# Mutating a minibinder against a lipocalin-like protein

The target is a lipocalin-like domain-containing protein from Pseudomonadota.

Target sequence: MLLAGTVVAPASTALAQAAPAPANAVAGTWRMISATVEENGDVSRPYGAHPAGMLVFTTDMHFVEVLTDGDAPRFASDARGRGTGAENRRAMASSIGFFGTYWLDAEGRFAGNRVEGATFPNWIGGVRTTRELTLTVRGDRMSEVFTRPDGGLVRAEFVRVQPSRMQP

Starting binder: MSKKSKKYKPITEDQFWFAFFYVDSELLKKDLELDPNNPEVVKFVREFVKEFEEKEGVEFPEELEKILLEKDFKEMQKKLKEYFKE

Predicted complex (target, then binder):
Amino acid sequence: MLLAGTVVAPASTALAQAAPAPANAVAGTWRMISATVEENGDVSRPYGAHPAGMLVFTTDMHFVEVLTDGDAPRFASDARGRGTGAENRRAMASSIGFFGTYWLDAEGRFAGNRVEGATFPNWIGGVRTTRELTLTVRGDRMSEVFTRPDGGLVRAEFVRVQPSRMQP
Amino acid sequence: MSKKSKKYKPITEDQFWFAFFYVDSELLKKDLELDPNNPEVVKFVREFVKEFEEKEGVEFPEELEKILLEKDFKEMQKKLKEYFKE
């Protein structure tokens, strides 16, 4: 198939593509600057007018993502777990934290991820491929596009916080 | 001694995930998806597995090939976890 002849990739090269490489397009730390969902011509903001989110892709092929509404109201109690039903529902609806592993295609572009843990338990074990989740990097900007099964179009924009290389 | 079945190491779970995302990306280029009931996909995966075994020096057993072909990713992951528990 495509591996025949012209691929000519040695066995170690195929395995090495699962490890961090200089061509890793998404490696680094990213700050969310916008997130919208468009459905039937209507646009909504899952994390409010001022999202506060961070996405980290590590060179050892893990990712961590925390997305919040930057204007989320404070809970009345400082005792975590003592919120009202309404406070809890709003916090869950306007935030998400999750982490797992990710993979790159042969060109070093994002090829998908696996969710190992999440603050919304229904996401645990989820596998996303580029059929529903694309991440496009242009310099210090990253654009996310996710097409929901019902046709809703999720768009998010991120800006790189630090270089993708390790710091001394 | 160069034949895959004689000296190859067992495939690791990390290598399986590499194969999964690689194959899925290639199938997408052909407007196809993993599906154990699509003969074209089954053939593509069989050919990929043979080449992968040779290039990586690993055994990719038929049981794992069937798991790779699983159309329902939640079911695939369940079977995969059971497989690597031994």
């Amino acid at each position: 198939m495509l591996l025949a002849g012209t691929v000519v990739a040695p066995a170690s090269t195929a395995l090495a593509q699962a490890a961090p490489a200089p061509a890793n397009a998404v490696a680094g730390t990213w700050r969310m600057i916008s997130a919208t969902v468009e459905e039937n011509g209507d646009v909504s903001r899952p994390y409010g007018a001022h999202p506060a989110g961070m996405l980290v892709f590590t060179t050892d092929m893990h990712f961590v993502e925390v997305l919040t509404d930057g204007d989320a109201p404070r809970f009345a109690s400082d005792a975590r777990g003592r919120g009202t039903g309404a406070e809890n529902r709003r916090a869950m609806a306007s935030s998400i934290g999750f982490f797992g592993t990710y993979w790159l295609d042969a060109e070093g572009r994002f090829a998908g991820n696996r969710v190992e843990g999440a603050t919304f338990p229904n996401w645990i074990g989820g596998v996303r491929t580029t059929r529903e989740l694309t991440l496009t990097v242009r310099g210090d900007r990253m654009s996310e596009v996710f097409t929901r099964p019902d046709g809703g179009l999720v768009r998010a924009e991120f800006v790189r916080v630090q270089p993708s290389r390790m710091q001394p | 001694m160069s034949k895959k079945s004689k000296k190859y190491k067992p495939i690791t779970e990390d290598q399986f995930w590499f194969a999964f995302f690689y194959v899925d990306s290639e199938l997408l280029k052909k407007d196809l998806e993993l599906d154990p009931n699509n003969p074209e996909v089954v053939k593509f995966v069989r050919e990929f597995v043979k080449e992968f075994e040779e290039k990586e020096g690993v055994e990719f057993p038929e049981e794992l090939e069937k798991i790779l072909l699983e159309k329902d990713f939640k079911e695939m992951q369940k079977k995969l976890k059971e497989y690597f528990k031994e």

All structures and binding effects here are computed, with a model scoring each interface, and none is measured.

## Phe21→Met

In the starting design, our first reference, Phe21 of binder helix 1 lies against target strand residues Trp103, Gly112, Asn113, Val127 and Thr129. With methionine there, predicted affinity falls sharply. The model finds no reliable way to dock the candidate, suggesting that a flexible chain cannot replace a flat ring on this surface. The reference stays.

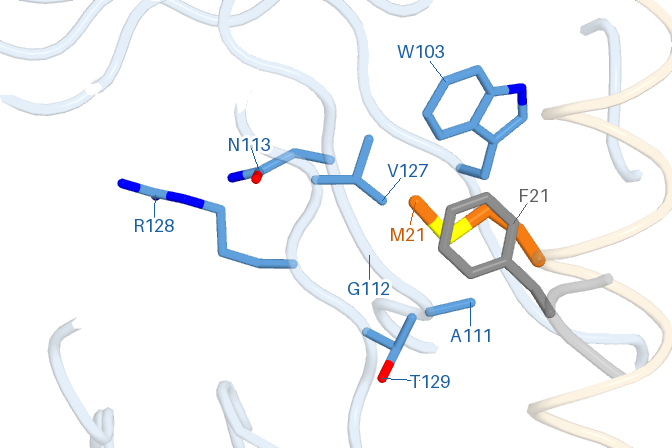
Phe21→Met near target Trp103, Gly112, Asn113, Val127 and Thr129, with the old side chain gray, the new one orange and target residues blue. Throughout, dashed lines are the polar contacts of just the one model drawn; only those that persist from model to model count as bonds in the text.

## Phe73→Lys

Phe73, in binder helix 4, only grazes target Thr129. The lysine candidate is predicted to bind more tightly and becomes the reference. Lys73 rests on target Val127, hydrogen-bonds to its backbone and forms a salt bridge with Glu132, polar interactions that probably explain the gain. The binder also shifts, bringing its Tyr22 and Phe48 against target Pro10.

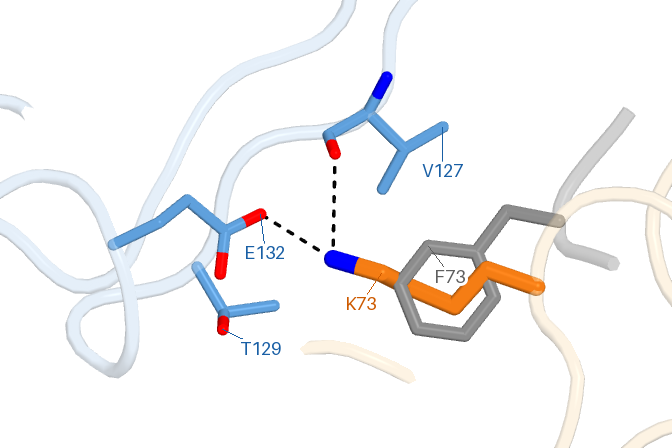
Phe73→Lys with target Val127, Thr129 and Glu132.

## Phe18→Arg

Binder Phe18, in helix 1, leans on target Trp103. Arginine leaves predicted affinity about level, and the reference is kept. Arg18 still meets Trp103, while the binder moves and loses its Pro10 contacts. A phenyl ring appears optional here.

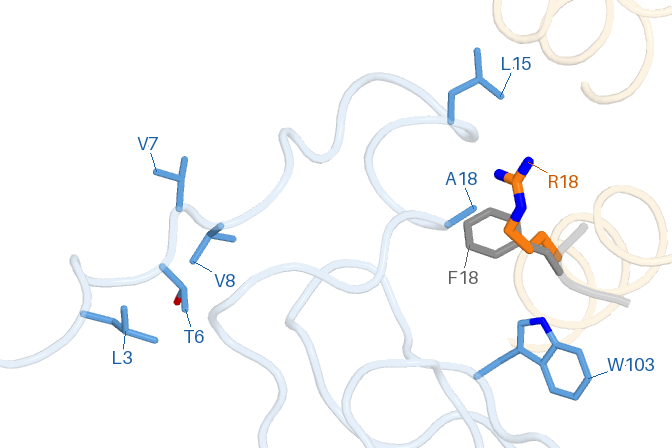
Phe18→Arg among target residues including Leu3, Leu15, Ala18 and Trp103.

## Glu56→His

Glu56 of binder helix 2 touches target Val8. By the score, the histidine candidate is comparable to the reference, and it is set aside. His56 has no consistent partner, and binder Tyr22 leaves target Pro10 as the pose adjusts. Those contacts seem to contribute little.

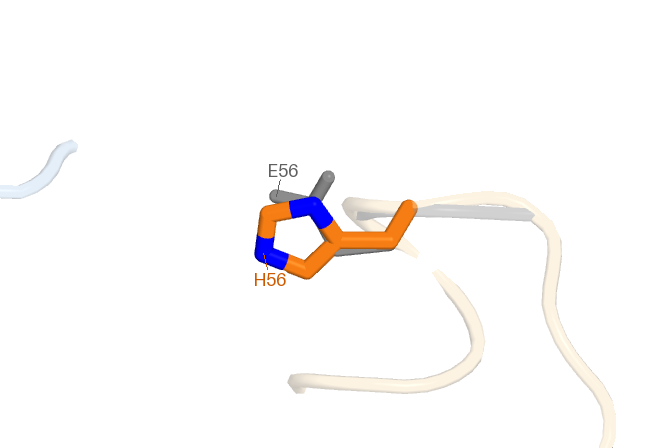
Glu56→His, with the old binder overlaid on the new pose and no target residue near enough to draw.

## Leu28→Lys

Leu28, in binder helix 1, sits against target loop residues Thr130 and Arg131. Predicted affinity rises with lysine, and this mutation joins Lys73 in the reference. Lys28 touches the same residues, while a shift brings binder Glu26 near the like-charged target Glu107 and takes binder Phe48 off Pro10. These contacts offer no clear explanation for the gain.

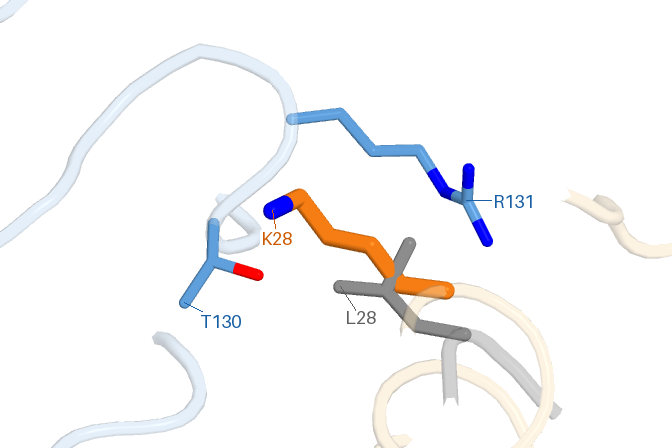
Leu28→Lys beside target Thr130 and Arg131.

## Phe18→Lys

In the current reference, binder Phe18 contacts target Leu3 and Trp103. The lysine candidate is predicted to bind about as tightly, so phenylalanine remains. Lys18 only brushes Trp103, and the shifted binder adds a contact between its Phe21 and target Ala111. With both arginine and lysine tolerated, position 18 probably carries little of the interface.

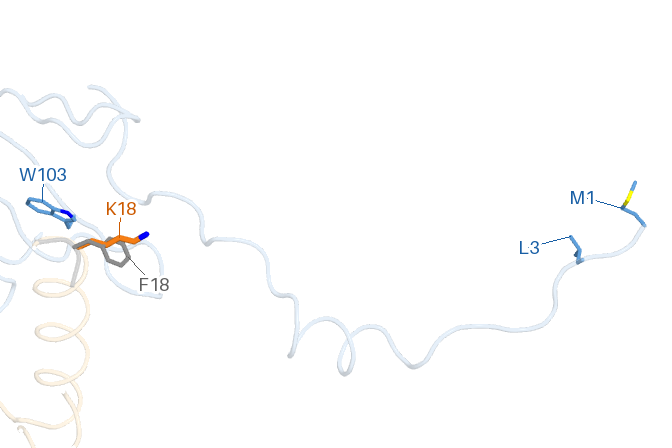
Phe18→Lys with target Met1, Leu3 and Trp103.

## Tyr22→Arg

Tyr22 of binder helix 1 now makes only glancing contact with target Ala106. The arginine candidate is superior by the score and takes over as the reference. Arg22 lies along target loop residues Asp105 and Ala106 and hydrogen-bonds to the backbone of Leu104, while binder Phe21 gains Ala111 as the pose shifts. Arginine's reach and hydrogen-bond donors likely suit this exposed backbone, and its charge may complement the acidic loop.

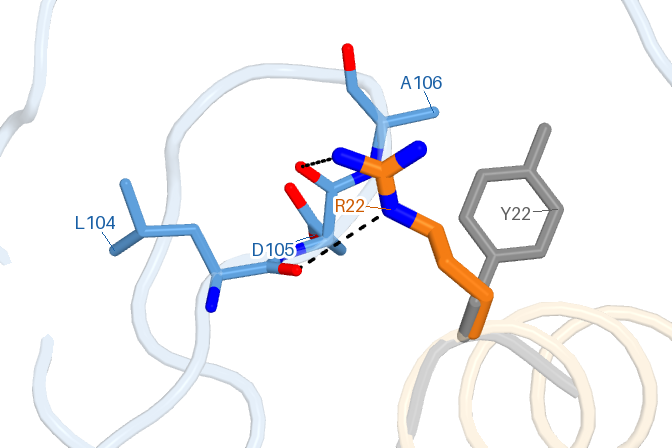
Tyr22→Arg with target Leu104, Asp105 and Ala106, the old binder overlaid on the new pose.

## Arg22→Met

Methionine next replaces binder Arg22, with its bond to target Leu104 and its contacts with Asp105 and Ala106. This candidate is predicted to bind more weakly, so arginine is retained. In a shifted pose, Met22 touches target Ala4 and Ala106 but makes no hydrogen bond. The comparison suggests that arginine's polar tip matters, and that a long side chain alone is insufficient.

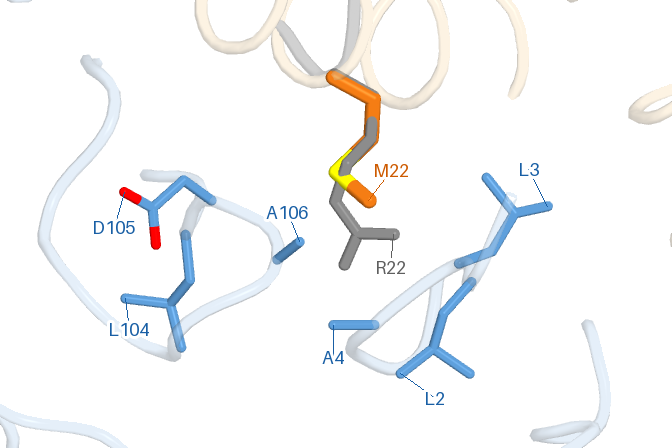
Arg22→Met with target Ala4, Leu104, Asp105 and Ala106, the old binder overlaid on the new pose.

## Asp24→Ile

Asp24, in binder helix 1, touches target Thr129 and holds Arg131 through both a salt bridge and a hydrogen bond involving the backbone. Isoleucine makes the candidate far inferior by the score, and it is dropped. The binder docks differently, leaving Ile24 without a stable partner. A hydrocarbon side chain cannot pair with arginine's charge, so the aspartate probably helps fix the binder's orientation.

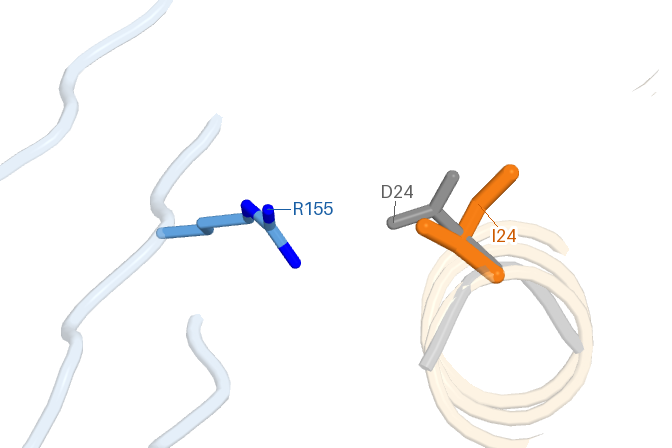
Asp24→Ile with target Arg155, the old binder overlaid on the new pose.

## Trp17→Ala

Trp17 of binder helix 1 covers target strand residues Trp103, Arg114 and Val127. Predicted affinity falls steeply with alanine, and the reference stands. No trustworthy complex emerges, most likely because a methyl group leaves bare the broad surface that the ring system covered.

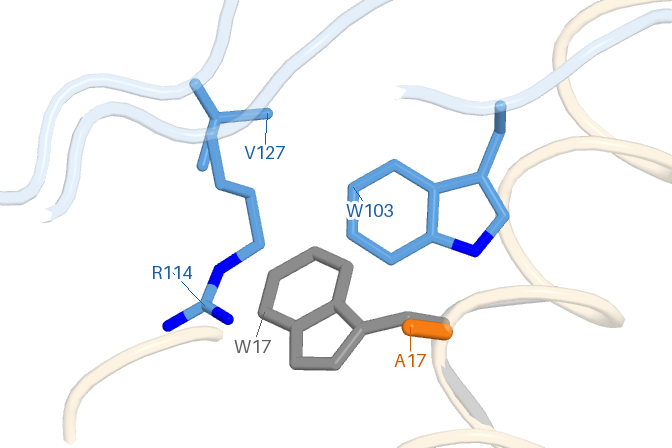
Trp17→Ala with target Trp103, Arg114 and Val127, the variant overlaid on the earlier design's pose.

## Leu27→Lys

Binder Leu27, also in helix 1, has only marginal contact with target Arg131. The lysine candidate is predicted to bind far more weakly and is discarded. The model cannot place it with confidence, which the loss of so light a contact does not explain. Leucine may support the binder's own fold, or a positive charge may be unwelcome at this particular spot.

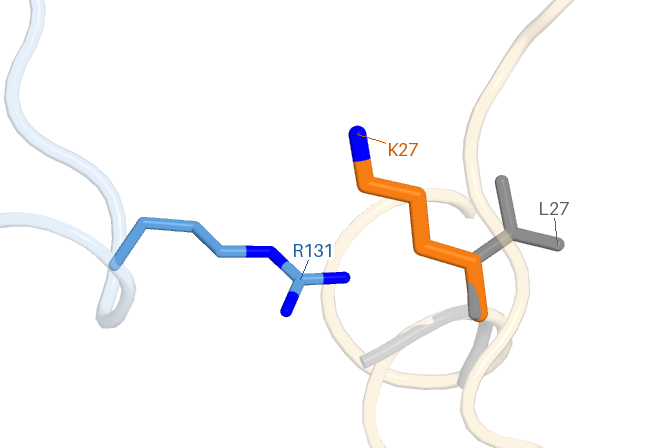
Leu27→Lys beside target Arg131.

## Phe21→Leu

Binder Phe21 now spans target Trp103, Ala111, Gly112, Asn113, Arg114, Val127 and Thr129. With leucine the candidate is greatly inferior by the score, so phenylalanine stays. As with methionine, no dependable docking is found. Both replacements are hydrophobic, which suggests that the site needs the ring's size and flatness too. Target Gly112, having no side chain, may leave room for a ring to lie close to the strand.

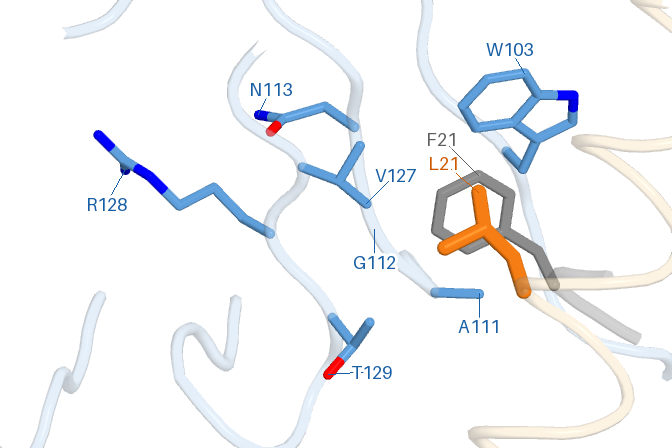
Phe21→Leu among target residues including Trp103, Ala111, Gly112, Asn113, Val127 and Thr129.

## Phe20→Tyr

Phe20, in binder helix 1, rests on target Val127 and Thr129. Adding a hydroxyl leaves predicted affinity essentially unchanged, and the mutation is not adopted. The pose moves and Tyr20 touches the same residues more lightly. The hydroxyl finds no hydrogen-bond partner on the target and so appears to add nothing.

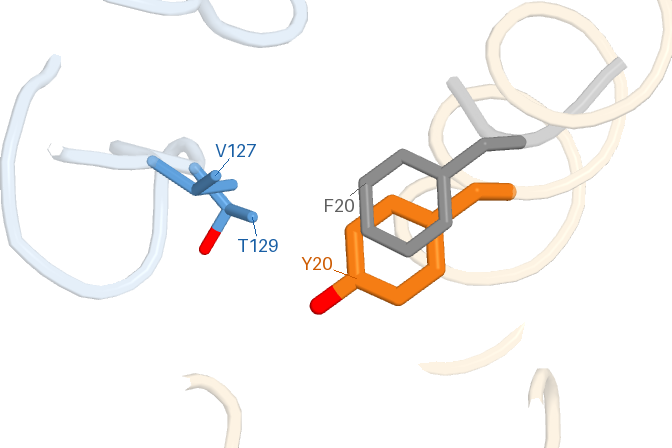
Phe20→Tyr with target Val127 and Thr129.

## Trp17→Tyr

Tyrosine now takes the place of binder Trp17 against target Trp103, Arg114 and Val127. This candidate matches the reference by the score without displacing it. Tyr17 keeps those partners, although binder Phe21 loses touch with Arg114. Read alongside the alanine result, this suggests that position 17 needs a large, probably aromatic side chain, but not tryptophan specifically.

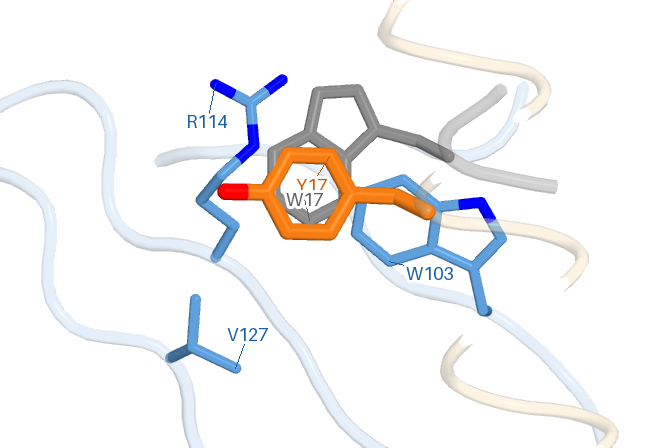
Trp17→Tyr with target Trp103, Arg114 and Val127.

## Glu33→Leu

Glu33, in a binder loop, just reaches target Arg131. With leucine, predicted affinity holds about steady, and the reference is unchanged. Leu33 lies more fully against Arg131 in a shifted pose. Neither the acid nor the added packing seems to count for much here.

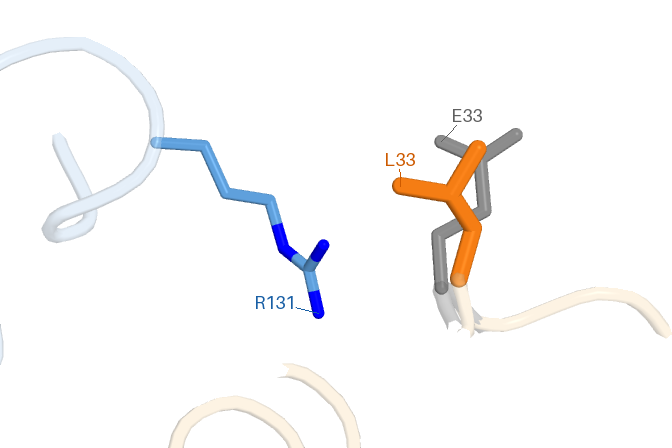
Glu33→Leu beside target Arg131.

## Leu32→Glu

Leu32, in the same binder loop, forms a backbone hydrogen bond with target Arg131. The glutamate candidate is equivalent by the score and is not carried forward. Glu32 preserves the bond, and binder Arg22 gains one to the backbone of target Ala14. A bond made through the main chain can survive a side-chain swap, which probably accounts for the tolerance.

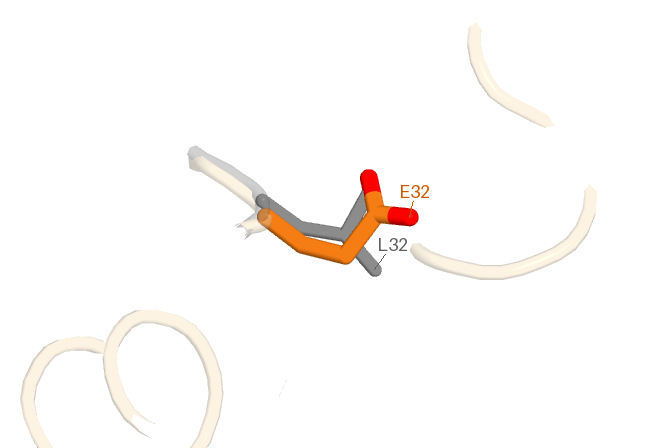
Leu32→Glu, with no target residue near enough to draw.

## The resulting design

The best design combines Phe73→Lys, Leu28→Lys and Tyr22→Arg. It is predicted to bind far more tightly than the start, with a confidently modelled interface.

Final binder: MSKKSKKYKPITEDQFWFAFFRVDSELKKKDLELDPNNPEVVKFVREFVKEFEEKEGVEFPEELEKILLEKDKKEMQKKLKEYFKE

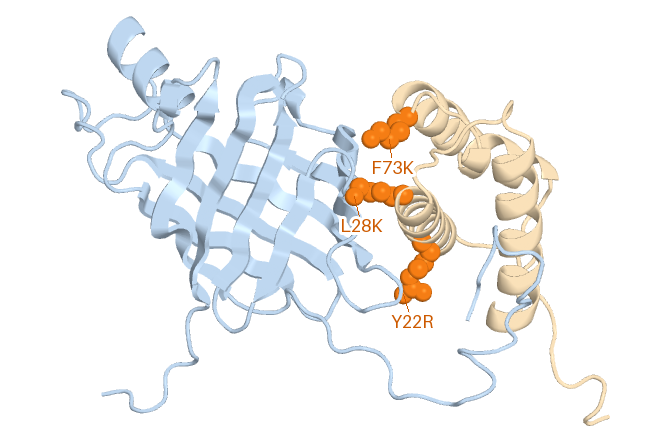
The final complex, with the target pale blue, the binder pale orange and the side chains that differ from the start as orange spheres.

## What this target wants from a binder

The predictions favor a helix that lays aromatic rings on the target's strands around Trp103, Gly112, Arg114 and Val127. Keep phenylalanine at binder position 21, and tryptophan or tyrosine at 17. Position 20 accepts either phenylalanine or tyrosine.

Around that core, they favor polar anchors: Asp24 paired with target Arg131, and Arg22 reaching the backbone of target Leu104. Lysine is preferred at 28, for unclear reasons, and at 73. Lys73 bonded to target Val127 and Glu132 when introduced, although those contacts are not evident in the final model. Binder positions 18, 32, 33 and 56 tolerate the substitutions tried, with no predicted gain.

Avoid aliphatic replacements for Phe21, a tiny side chain at 17, hydrophobic substitutes for Asp24 or Arg22, and lysine at 27. That last case shows that a residue can be important to predicted binding even when it hardly meets the target.